The target is a DUF3862 domain-containing protein from Aeromonas.

Target sequence: MKQIMIGALVALLLTGCSKLNRDNYDKLKMGMTYAQASEILGKAERCDDALGTTSCVWGGEGKNIKIRFIADKATFFSSEGIN

Starting antibody Fv, with heavy (HC) and light (LC) chains each numbered sequentially: VH: QVQLQESGPGLVKPSETLSLTCTVSGGSISSSLYSWGWIRQPPGKGLEWIGSISSSGTTYYNPSLKSRVTISVDTSKNQFSLKMNSMTAADTAVYYCARTSFTPASSFDDLVTPYSDYWGQGTLVTVSS VL: QSALTQPPSVSGAPGQRVAISCTGSSADSGGLNVVHWYQQLPRTAPKLLIYGNDKRASGVPDRFSGSQSGTSASLVITGLQPEDEADYFCQSVDFNRKNQVFGTGTKVTVL

The two are predicted to dock like this:
């Protein structure tokens, strides 16, 4: 039980963190769709949609990449804690 | 300057489908900065948002109208369209097309909300026997 | 769909100040977030007046100003002119219902 929970938590962290690096961040370009960004970063951990805007987060506190999409096109990028 | 012009029938019979087209000139409907919307106003009353569509075809609808509304875009004609099924007398209104813009943001946490920065002149649609 | 609440009418003499409130429903006061304002002159389409709470659209005179605090927003017209006689609508977003919501409208009469 305890080892299974620890292994599952570590796998989630490693999966989320392995694509969050400087090389992948530098591949992101203005005007990308979510699908194009997802080819680089994988599935976002969270996306919030507000009537034509979508704000997505990869990773979590301390290590993340954030992309805002307006009319389905990336317009804002930020990163925290990536190499 | 961007201009929008509605076209379509001014009279629709009850239970039939309204079909309107908005022609955009002075700018490209394919711009990634905008969506394209429909708003209506019953005579002497307030404004009701119907829905919007991005240049890539993603649609957003007023939940109270969603079951009978379809918005589509034709980028080759620089046009977008509204279809509304099952029209009733309560649907009599001036129908506007509009360009949907979004508030600027300086950080990821700023709220970005839509607004209509350019409007067509509107077209009256009457639902009558 | 709940409309945002505005007074039905306000009036003022030329040169005076009028203010128009825009409030969200208390049941839905997860809040009035960002507010936009439109002017509708008689028998014309609405025109963007203020966006992003306080930013004037291109060509809008500086006698028009907007502000937002809590569940309320305000449009203020100073130096009221006869051509300001129109209907004014606020607009915001209901994020829970995923809808754009307009206010009930305010008729400004210039005396």
């Amino acid at each position: 039980m305890k080892q299974i929970m620890i292994g599952a938590l570590v796998a989630l962290l490693l999966t989320g963190c392995s694509k969050l690096n400087r090389d992948n961040y530098d591949k992101l370009k203005m005007g990308m769709t979510y699908a194009q960004a997802s080819e680089i970063l994988g599935k976002a951990e969270r996306c919030d949609d507000a009537l034509g805007t979508t704000s997505c987060v990869w990773g979590g506190e301390g290590k993340n990449i954030k992309i805002r999409f307006i009319a389905d096109k990336a317009t804002f990028f930020s990163s925290e804690g990536i190499n | 300057q961007v201009q929008l012009q509605e076209s379509g029938p001014g009279l629709v019979k009850p239970s039939e489908t309204l079909s309107l087209t908005c022609t955009v000139s002075g700018g490209s409907i394919s711009s990634s900065l905008y969506s394209w919307g429909w708003i209506r106003q019953p005579p002497g009353k307030g404004l009701e948002w119907i829905g919007s569509i991005s240049s890539s075809g993603t649609t957003y609808y007023n939940p109270s109208l969603k079951s009978r509304v379809t918005i589509s875009v034709d980028t080759s004609k620089n046009q977008f369209s509204l279809k509304m099924n099952s029209m009733t007398a309560a649907d009599t209104a001036v129908y506007y097309c509009a360009r949907t813009s979004f508030t600027p943001a300086s950080s990821f946490d700023d709220l970005v909300t839509p607004y209509s920065d350019y409007w067509g002149q509107g077209t009256l649609v009457t639902v009558s026997s | 769909q709940s409309a945002l609440t505005q007074p039905p009418s306000v009036s003022g003499a030329p040169g005076q100040r009028v203010a128009i409130s825009c409030t969200g429903s208390s049941a839905d006061s997860g809040g009035l977030n960002v507010v936009h304002w439109y002017q509708q002159l008689p028998r014309t389409a609405p025109k963007l007046l203020i966006y992003g709470n306080d930013k004037r659209a291109s060509g809008v005179p500086d006698r028009f100003s907007g502000s937002q605090s809590g569940t309320s927003a305000s449009l203020v017209i100073t130096g009221l002119q006869p051509e300001d006689e129109a209907d004014y609508f606020c607009q915001s977003v209901d994020f829970n219902r995923k809808n754009q919501v307009f206010g009930t409208g305010t008729k400004v009469t210039v005396l």

Every structure and effect described here comes from computation rather than measurement.

Design 1 changes HC S56P, Y60K, F108Y and D109N, and is predicted to impair binding relative to the starting baseline. In that baseline, HC S56 hydrogen-bonds to target D72, HC Y60 rests on target L51 and G52, and HC F108 lies across target S55, K66, I67 and F76. Proline removes a hydroxyl and lysine replaces a ring with a charge, but the variant cannot be placed reliably, so the cause is unresolved.

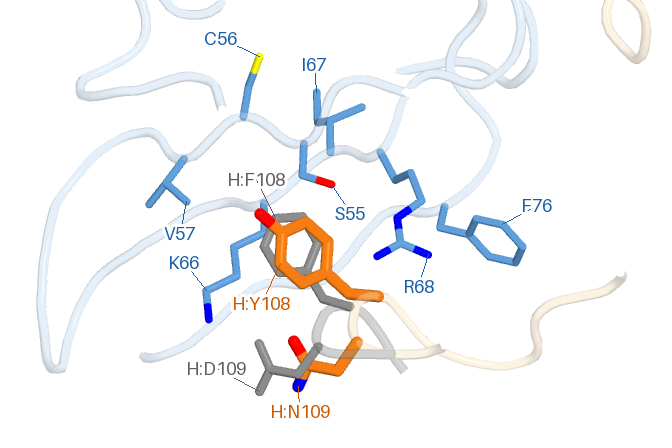
HC F108Y and D109N near target K66, R68 and F76, with old side chains gray, new ones orange and target residues blue. Each close-up shows one of several predicted models, with close polar atoms joined by dashes; a bond that most other predictions lack is treated as absent in the text.

Design 2, HC S107R with D109G, is computed to be unfavorable. In the baseline, the HC S107 backbone hydrogen-bonds to target R68, which HC D109 only grazes. Adding a positive charge and removing a negative one near an arginine may be costly, though no dependable pose is available to show it.

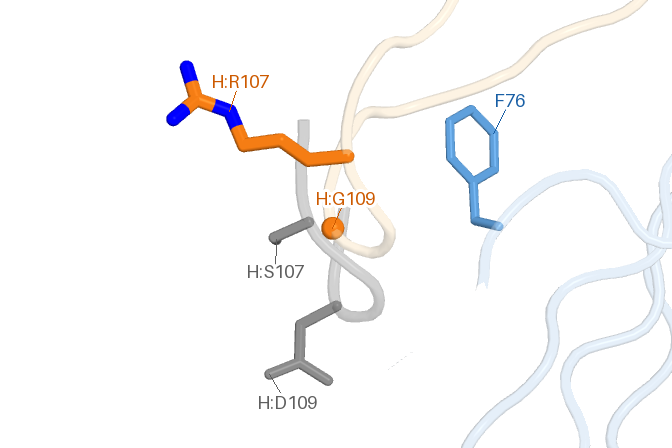
HC S107R and D109G, shown with target F76.

Design 3 pairs HC T58S with F108W and is predicted to improve binding, becoming the baseline. Serine keeps the hydrogen bond to target D72. Tryptophan retains the phenylalanine's contacts and backbone bond to target R68, and now also lies against that arginine, while HC D110 loses its own backbone bond there. A broader ring plausibly suits this strand surface, although the two changes are not separated.

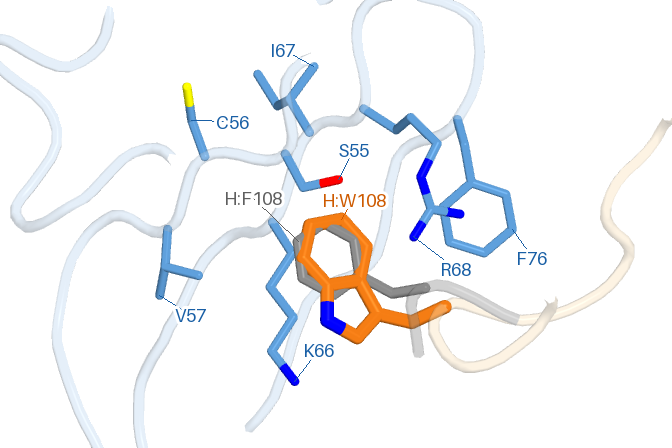
HC F108W with target S55, K66, I67, R68 and F76.

With HC S32G and A105I, design 4 is computed to be strongly favorable, and both changes carry forward. Isoleucine makes nonpolar contact with target R68 and F76, which alanine scarcely reaches. Glycine trades the serine's packing against target K73 for a backbone hydrogen bond, perhaps by letting CDR-H1 settle differently. HC S30 also bonds to that lysine, and HC L33 meets target K73 and T75. Either change could account for the gain.

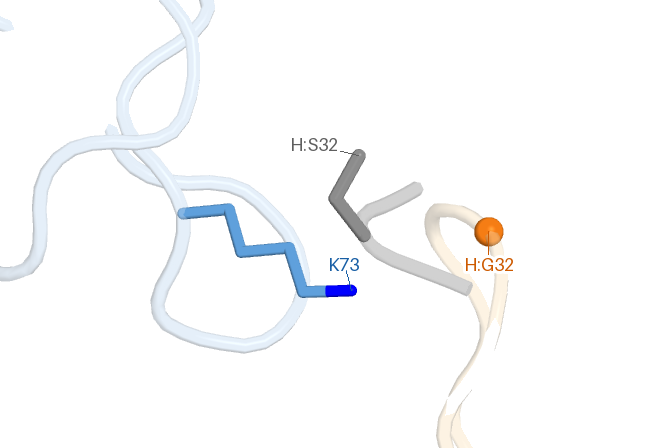
HC S32G beside target K73.

Design 5 combines HC L33G, S58T and W108P with LC Q100W, and is predicted to impair binding severely. Proline keeps the backbone bond to target R68 and contact with target F76, but abandons the rest of the tryptophan's footprint. HC T58 fails to bond to target D72, and CDR-H1 loses its bonds to target K73. New hydrogen bonds from HC G33 to target A71 and from HC S55 and S56 to target D72 apparently cannot compensate.

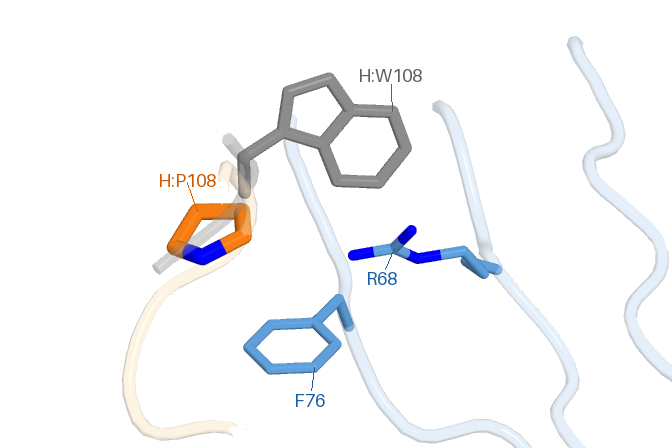
HC W108P with target R68 and F76, the old binder laid onto the new pose.

HC F102L and V112I make up design 6, which is computed to be highly unfavorable. HC F102 spans target G52, T53 and I70, whereas leucine reaches only I70. HC I112 keeps target T53 but exchanges I70 for R68, and the CDR-H1 bonds to target K73 disappear. Although both changes preserve hydrophobicity, this patch seems to depend on shape as well.

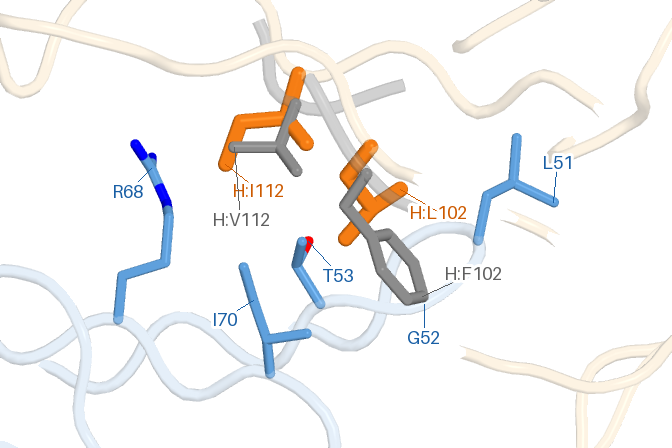
HC F102L and V112I around target G52, T53, R68 and I70.

Design 7 brings HC L33P, Y60S and S106Y together with LC N96I. It is predicted to improve binding and becomes the baseline. Proline sits against target I70 instead of K73 and T75, and may stiffen CDR-H1. HC S60 replaces the tyrosine's packing with a hydrogen bond to the target G52 backbone. HC I105 gains target I70, while HC W108 exchanges target I67 for V57. HC Y106 and LC I96 have little or no contact, and no single change can be credited.

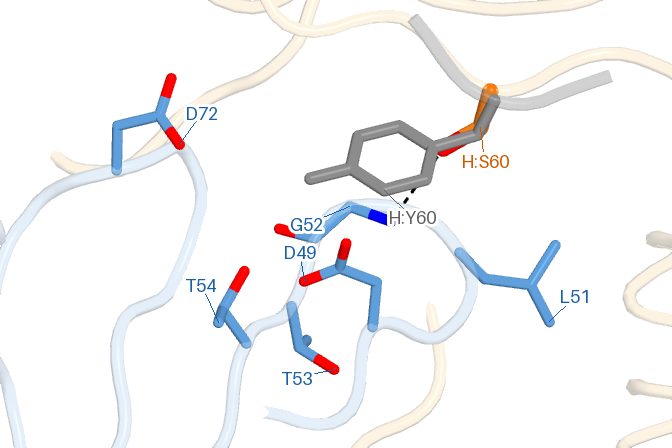
HC Y60S near target L51, G52 and D72.

For design 8, HC S54I with F102L, the computed effect is strongly unfavorable. Isoleucine still touches target A71 but has no hydroxyl to offer target D72. Leucine again misses target T53, and the pose shifts, separating CDR-H1 from target I70 and breaking its bonds to K73. The recurrence of HC F102L makes it a suspect, though the lost hydrogen bond may matter too.

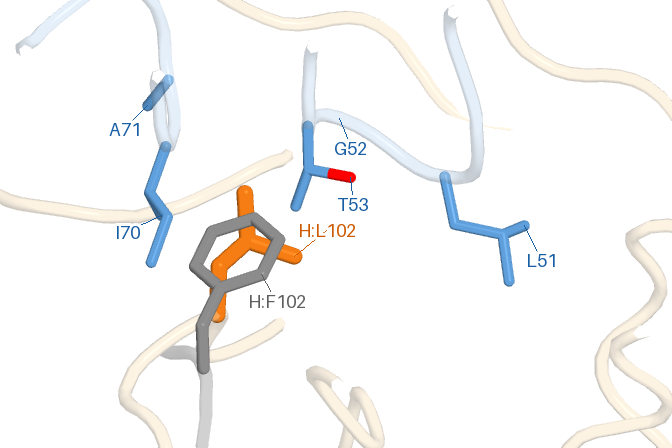
HC F102L with target G52, T53, I70 and A71.

Design 9 changes HC T103D and V112G, and a large impairment of binding is predicted. HC V112 covers target T53 and I70, while glycine only brushes T53, probably leaving a gap and a looser CDR-H3. HC D103 loses the threonine's faint contact with target I70 and brings a charge near that nonpolar patch.

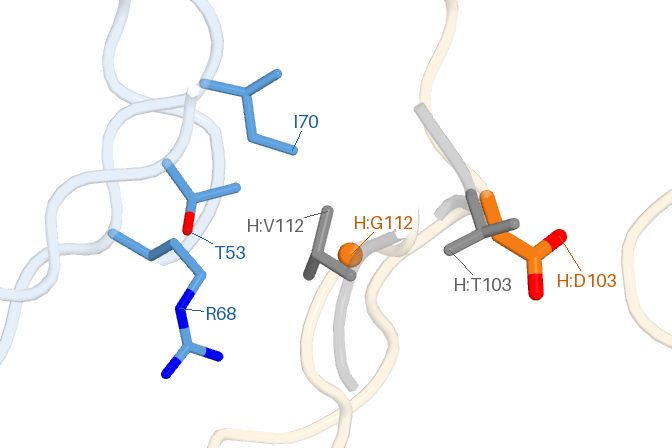
HC V112G and T103D near target T53, R68 and I70.

Design 10, carrying HC S58Q, F102V, I105F and S107P, is also predicted to impair binding greatly. These changes alter a hydrogen-bond partner of target D72, resize two side chains that meet target I70, and constrain the CDR-H3 backbone. The modelled complex is too uncertain to say which matters.

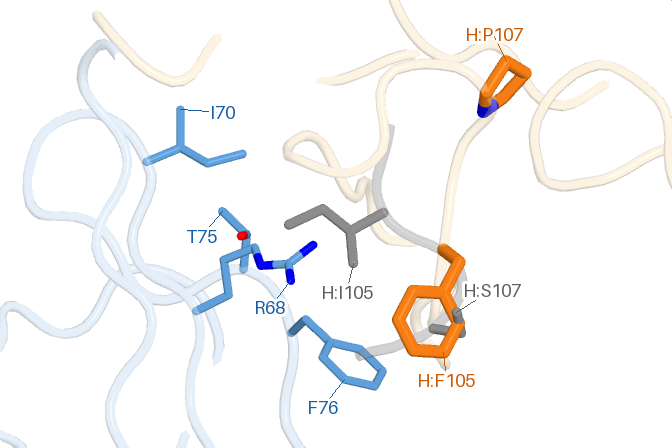
HC I105F and S107P near target R68, I70 and F76.

The changes in design 11 are HC G32D, S60D, S107G and W108L, a set computed to be very unfavorable. Leucine offers much less surface than the tryptophan covering the target's strands, and HC D60 puts an acid near target D49 and D72. Both explanations are tentative because no reliable binding arrangement emerges.

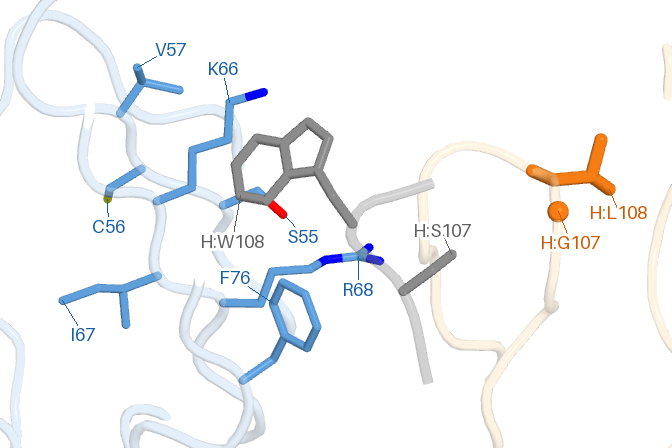
HC W108L and S107G with target K66, R68 and F76, the variant laid onto the earlier design's pose.

Design 12, HC S60T with LC N99L, leaves predicted binding essentially unchanged and is not adopted. Threonine exchanges the hydrogen bond to target G52 for contact with target L51, apparently an even trade. LC position 99 stays at the fringe of that leucine with either side chain.

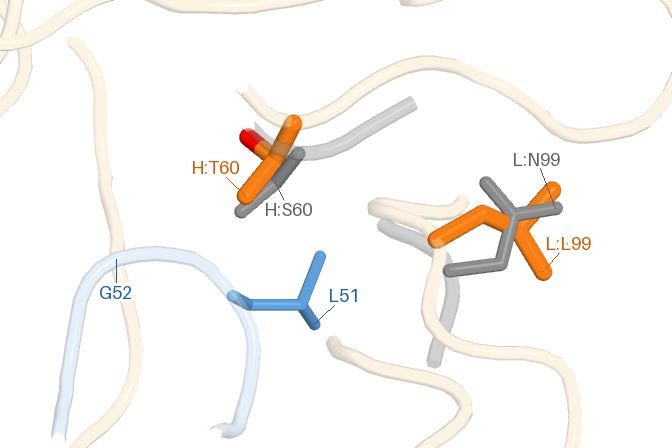
HC S60T and LC N99L beside target L51 and G52.

Design 13 joins HC S35L and S60Y to LC N99D and Q100W. The combination is computed to be favorable and becomes the baseline. HC L35 fills space against target A71 that serine hardly reaches, and the restored HC Y60 covers target L51 and G52. LC F95 regains target A50, while HC V112 loses target I70 and HC P114 draws away from L51. Both changed LC residues remain peripheral, so the added HC packing is the likelier explanation.

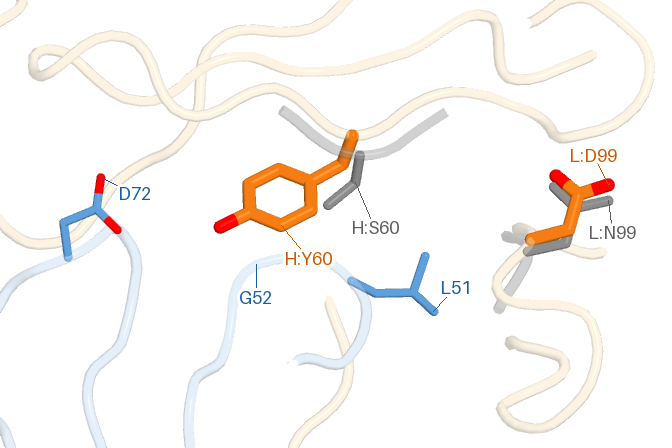
HC S60Y and LC N99D near target L51, G52 and D72.

HC S31A and P104E, in design 14, are computed to be neutral, and the baseline stands. HC position 31 only skims target K73 before and after, and HC position 104 has no persistent contact, which probably explains the tolerance.

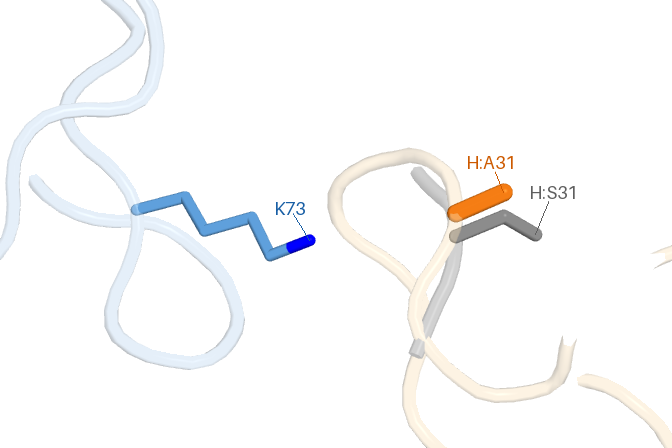
HC S31A beside target K73.

Design 15 introduces HC G32F, S56N and P114M with LC K98I, and is predicted to impair binding sharply. HC F32 reaches target M30, G31 and K73, and HC M114 meets target L51. However, hydrogen bonds vanish from HC positions 30 and 32 to target K73, from HC 56 to target D72, and from LC 98 to the target D49 backbone. HC F102 also leaves target T53. Extra nonpolar contact seems a poor substitute for these interactions.

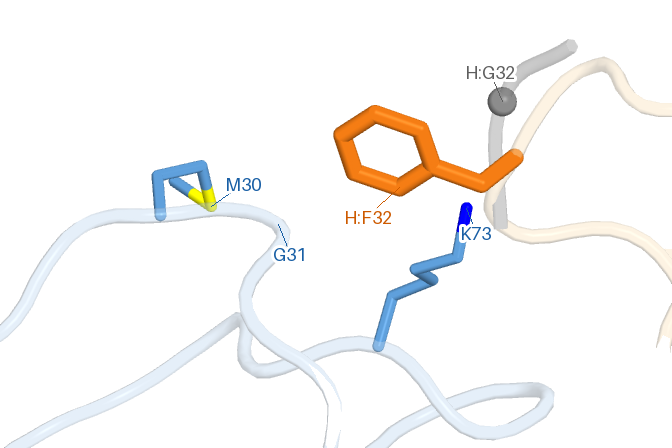
HC G32F with target M30, G31 and K73.

Design 16 consists of HC S31T, S58D, Y60L and F102V, and is computed to be strongly unfavorable. HC D58 disengages from target D72, as expected of like charges, and HC S54 loses its bond there too. HC L60 retains only target L51 and HC V102 only target I70, leaving target G52 without either ring against it. The individual costs cannot be separated.

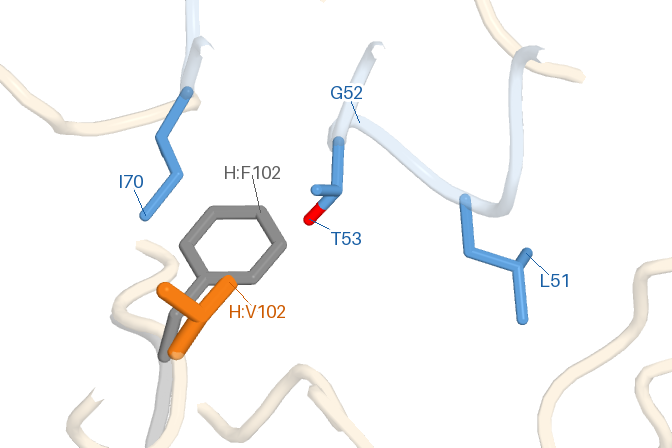
HC F102V with target G52, T53 and I70.

In design 17, HC P33G, Y106S and W108F with LC D99T are predicted to impair binding. Glycine gives up the proline's contacts with target I70 and T75. Phenylalanine keeps much of the tryptophan's footprint and gains target I67, but misses C56 and V57. HC F102 also loses target T53, and a new bond from HC Y60 to target D49 appears insufficient. The result fits a preference for tryptophan at HC 108 without isolating it.

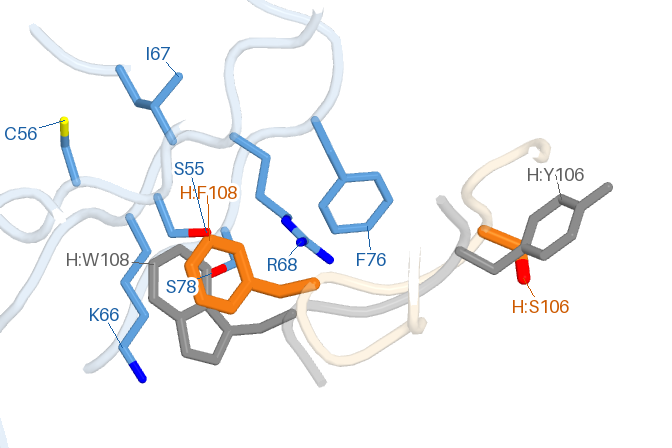
HC W108F and Y106S near target K66, R68 and F76.

Design 18, with HC Y34L, D109Y, D110N and P114G, has no appreciable predicted effect on binding and is not kept. HC N110 preserves the backbone bond to target R68 and adds side-chain hydrogen bonding, while the other changed positions are marginal contacts. That gain may be offset as HC W108 leaves target F76, LC V93 leaves target L51 and LC K98 loses its bond to target D49.

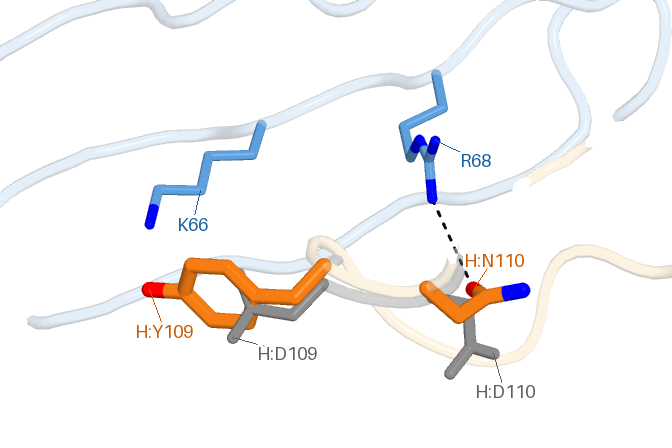
HC D110N and D109Y beside target K66 and R68.

Design 13 is the best overall, and is predicted to improve binding greatly over the start, with a confidently modelled interface. It carries HC S32G, L33P, S35L, T58S, A105I, S106Y and F108W, plus LC N96I, N99D and Q100W.

Final sequence: VH: QVQLQESGPGLVKPSETLSLTCTVSGGSISSGPYLWGWIRQPPGKGLEWIGSISSSGSTYYNPSLKSRVTISVDTSKNQFSLKMNSMTAADTAVYYCARTSFTPIYSWDDLVTPYSDYWGQGTLVTVSS VL: QSALTQPPSVSGAPGQRVAISCTGSSADSGGLNVVHWYQQLPRTAPKLLIYGNDKRASGVPDRFSGSQSGTSASLVITGLQPEDEADYFCQSVDFIRKDWVFGTGTKVTVL

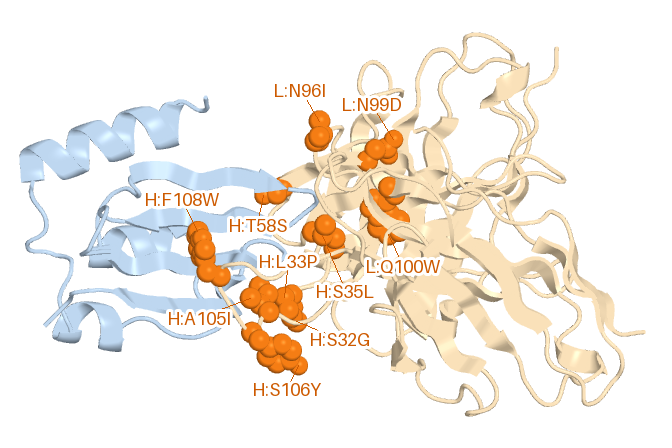
The final complex, with the target pale blue, the binder pale orange and side chains that differ from the start as orange spheres.

The predictions favor broad, well-fitted coverage of the target's strands by CDR-H3. That means tryptophan at HC 108 over target S55, C56, V57, K66, R68 and F76, isoleucine at HC 105 against target R68, I70 and F76, phenylalanine at HC 102 across target G52, T53 and I70, and valine at HC 112 on target T53. Target R68 also takes backbone hydrogen bonds from HC 108 and 110.

Around target D72 and K73, small residues are favored: serines at HC 54, 56 and 58 for the aspartate, and glycine at HC 32, whose backbone joins that of HC S30 in bonding to the lysine. HC P33 and L35 add nonpolar contact alongside. Target L51 is enclosed by HC W49 and Y60 and LC V93, F95 and K98, although designs with serine or threonine at HC 60 also fare well. Peripheral positions such as HC 31 and 104 and LC 99 appear tolerant.

The predictions argue against shrinking HC 102, 108 or 112, placing acids near target D72, and replacing the small hydrogen-bonding residues of CDR-H1 and CDR-H2 with bulky ones. Because every design combines changes, these preferences are inferences, best supported at HC 102 and 108, where the pattern recurs.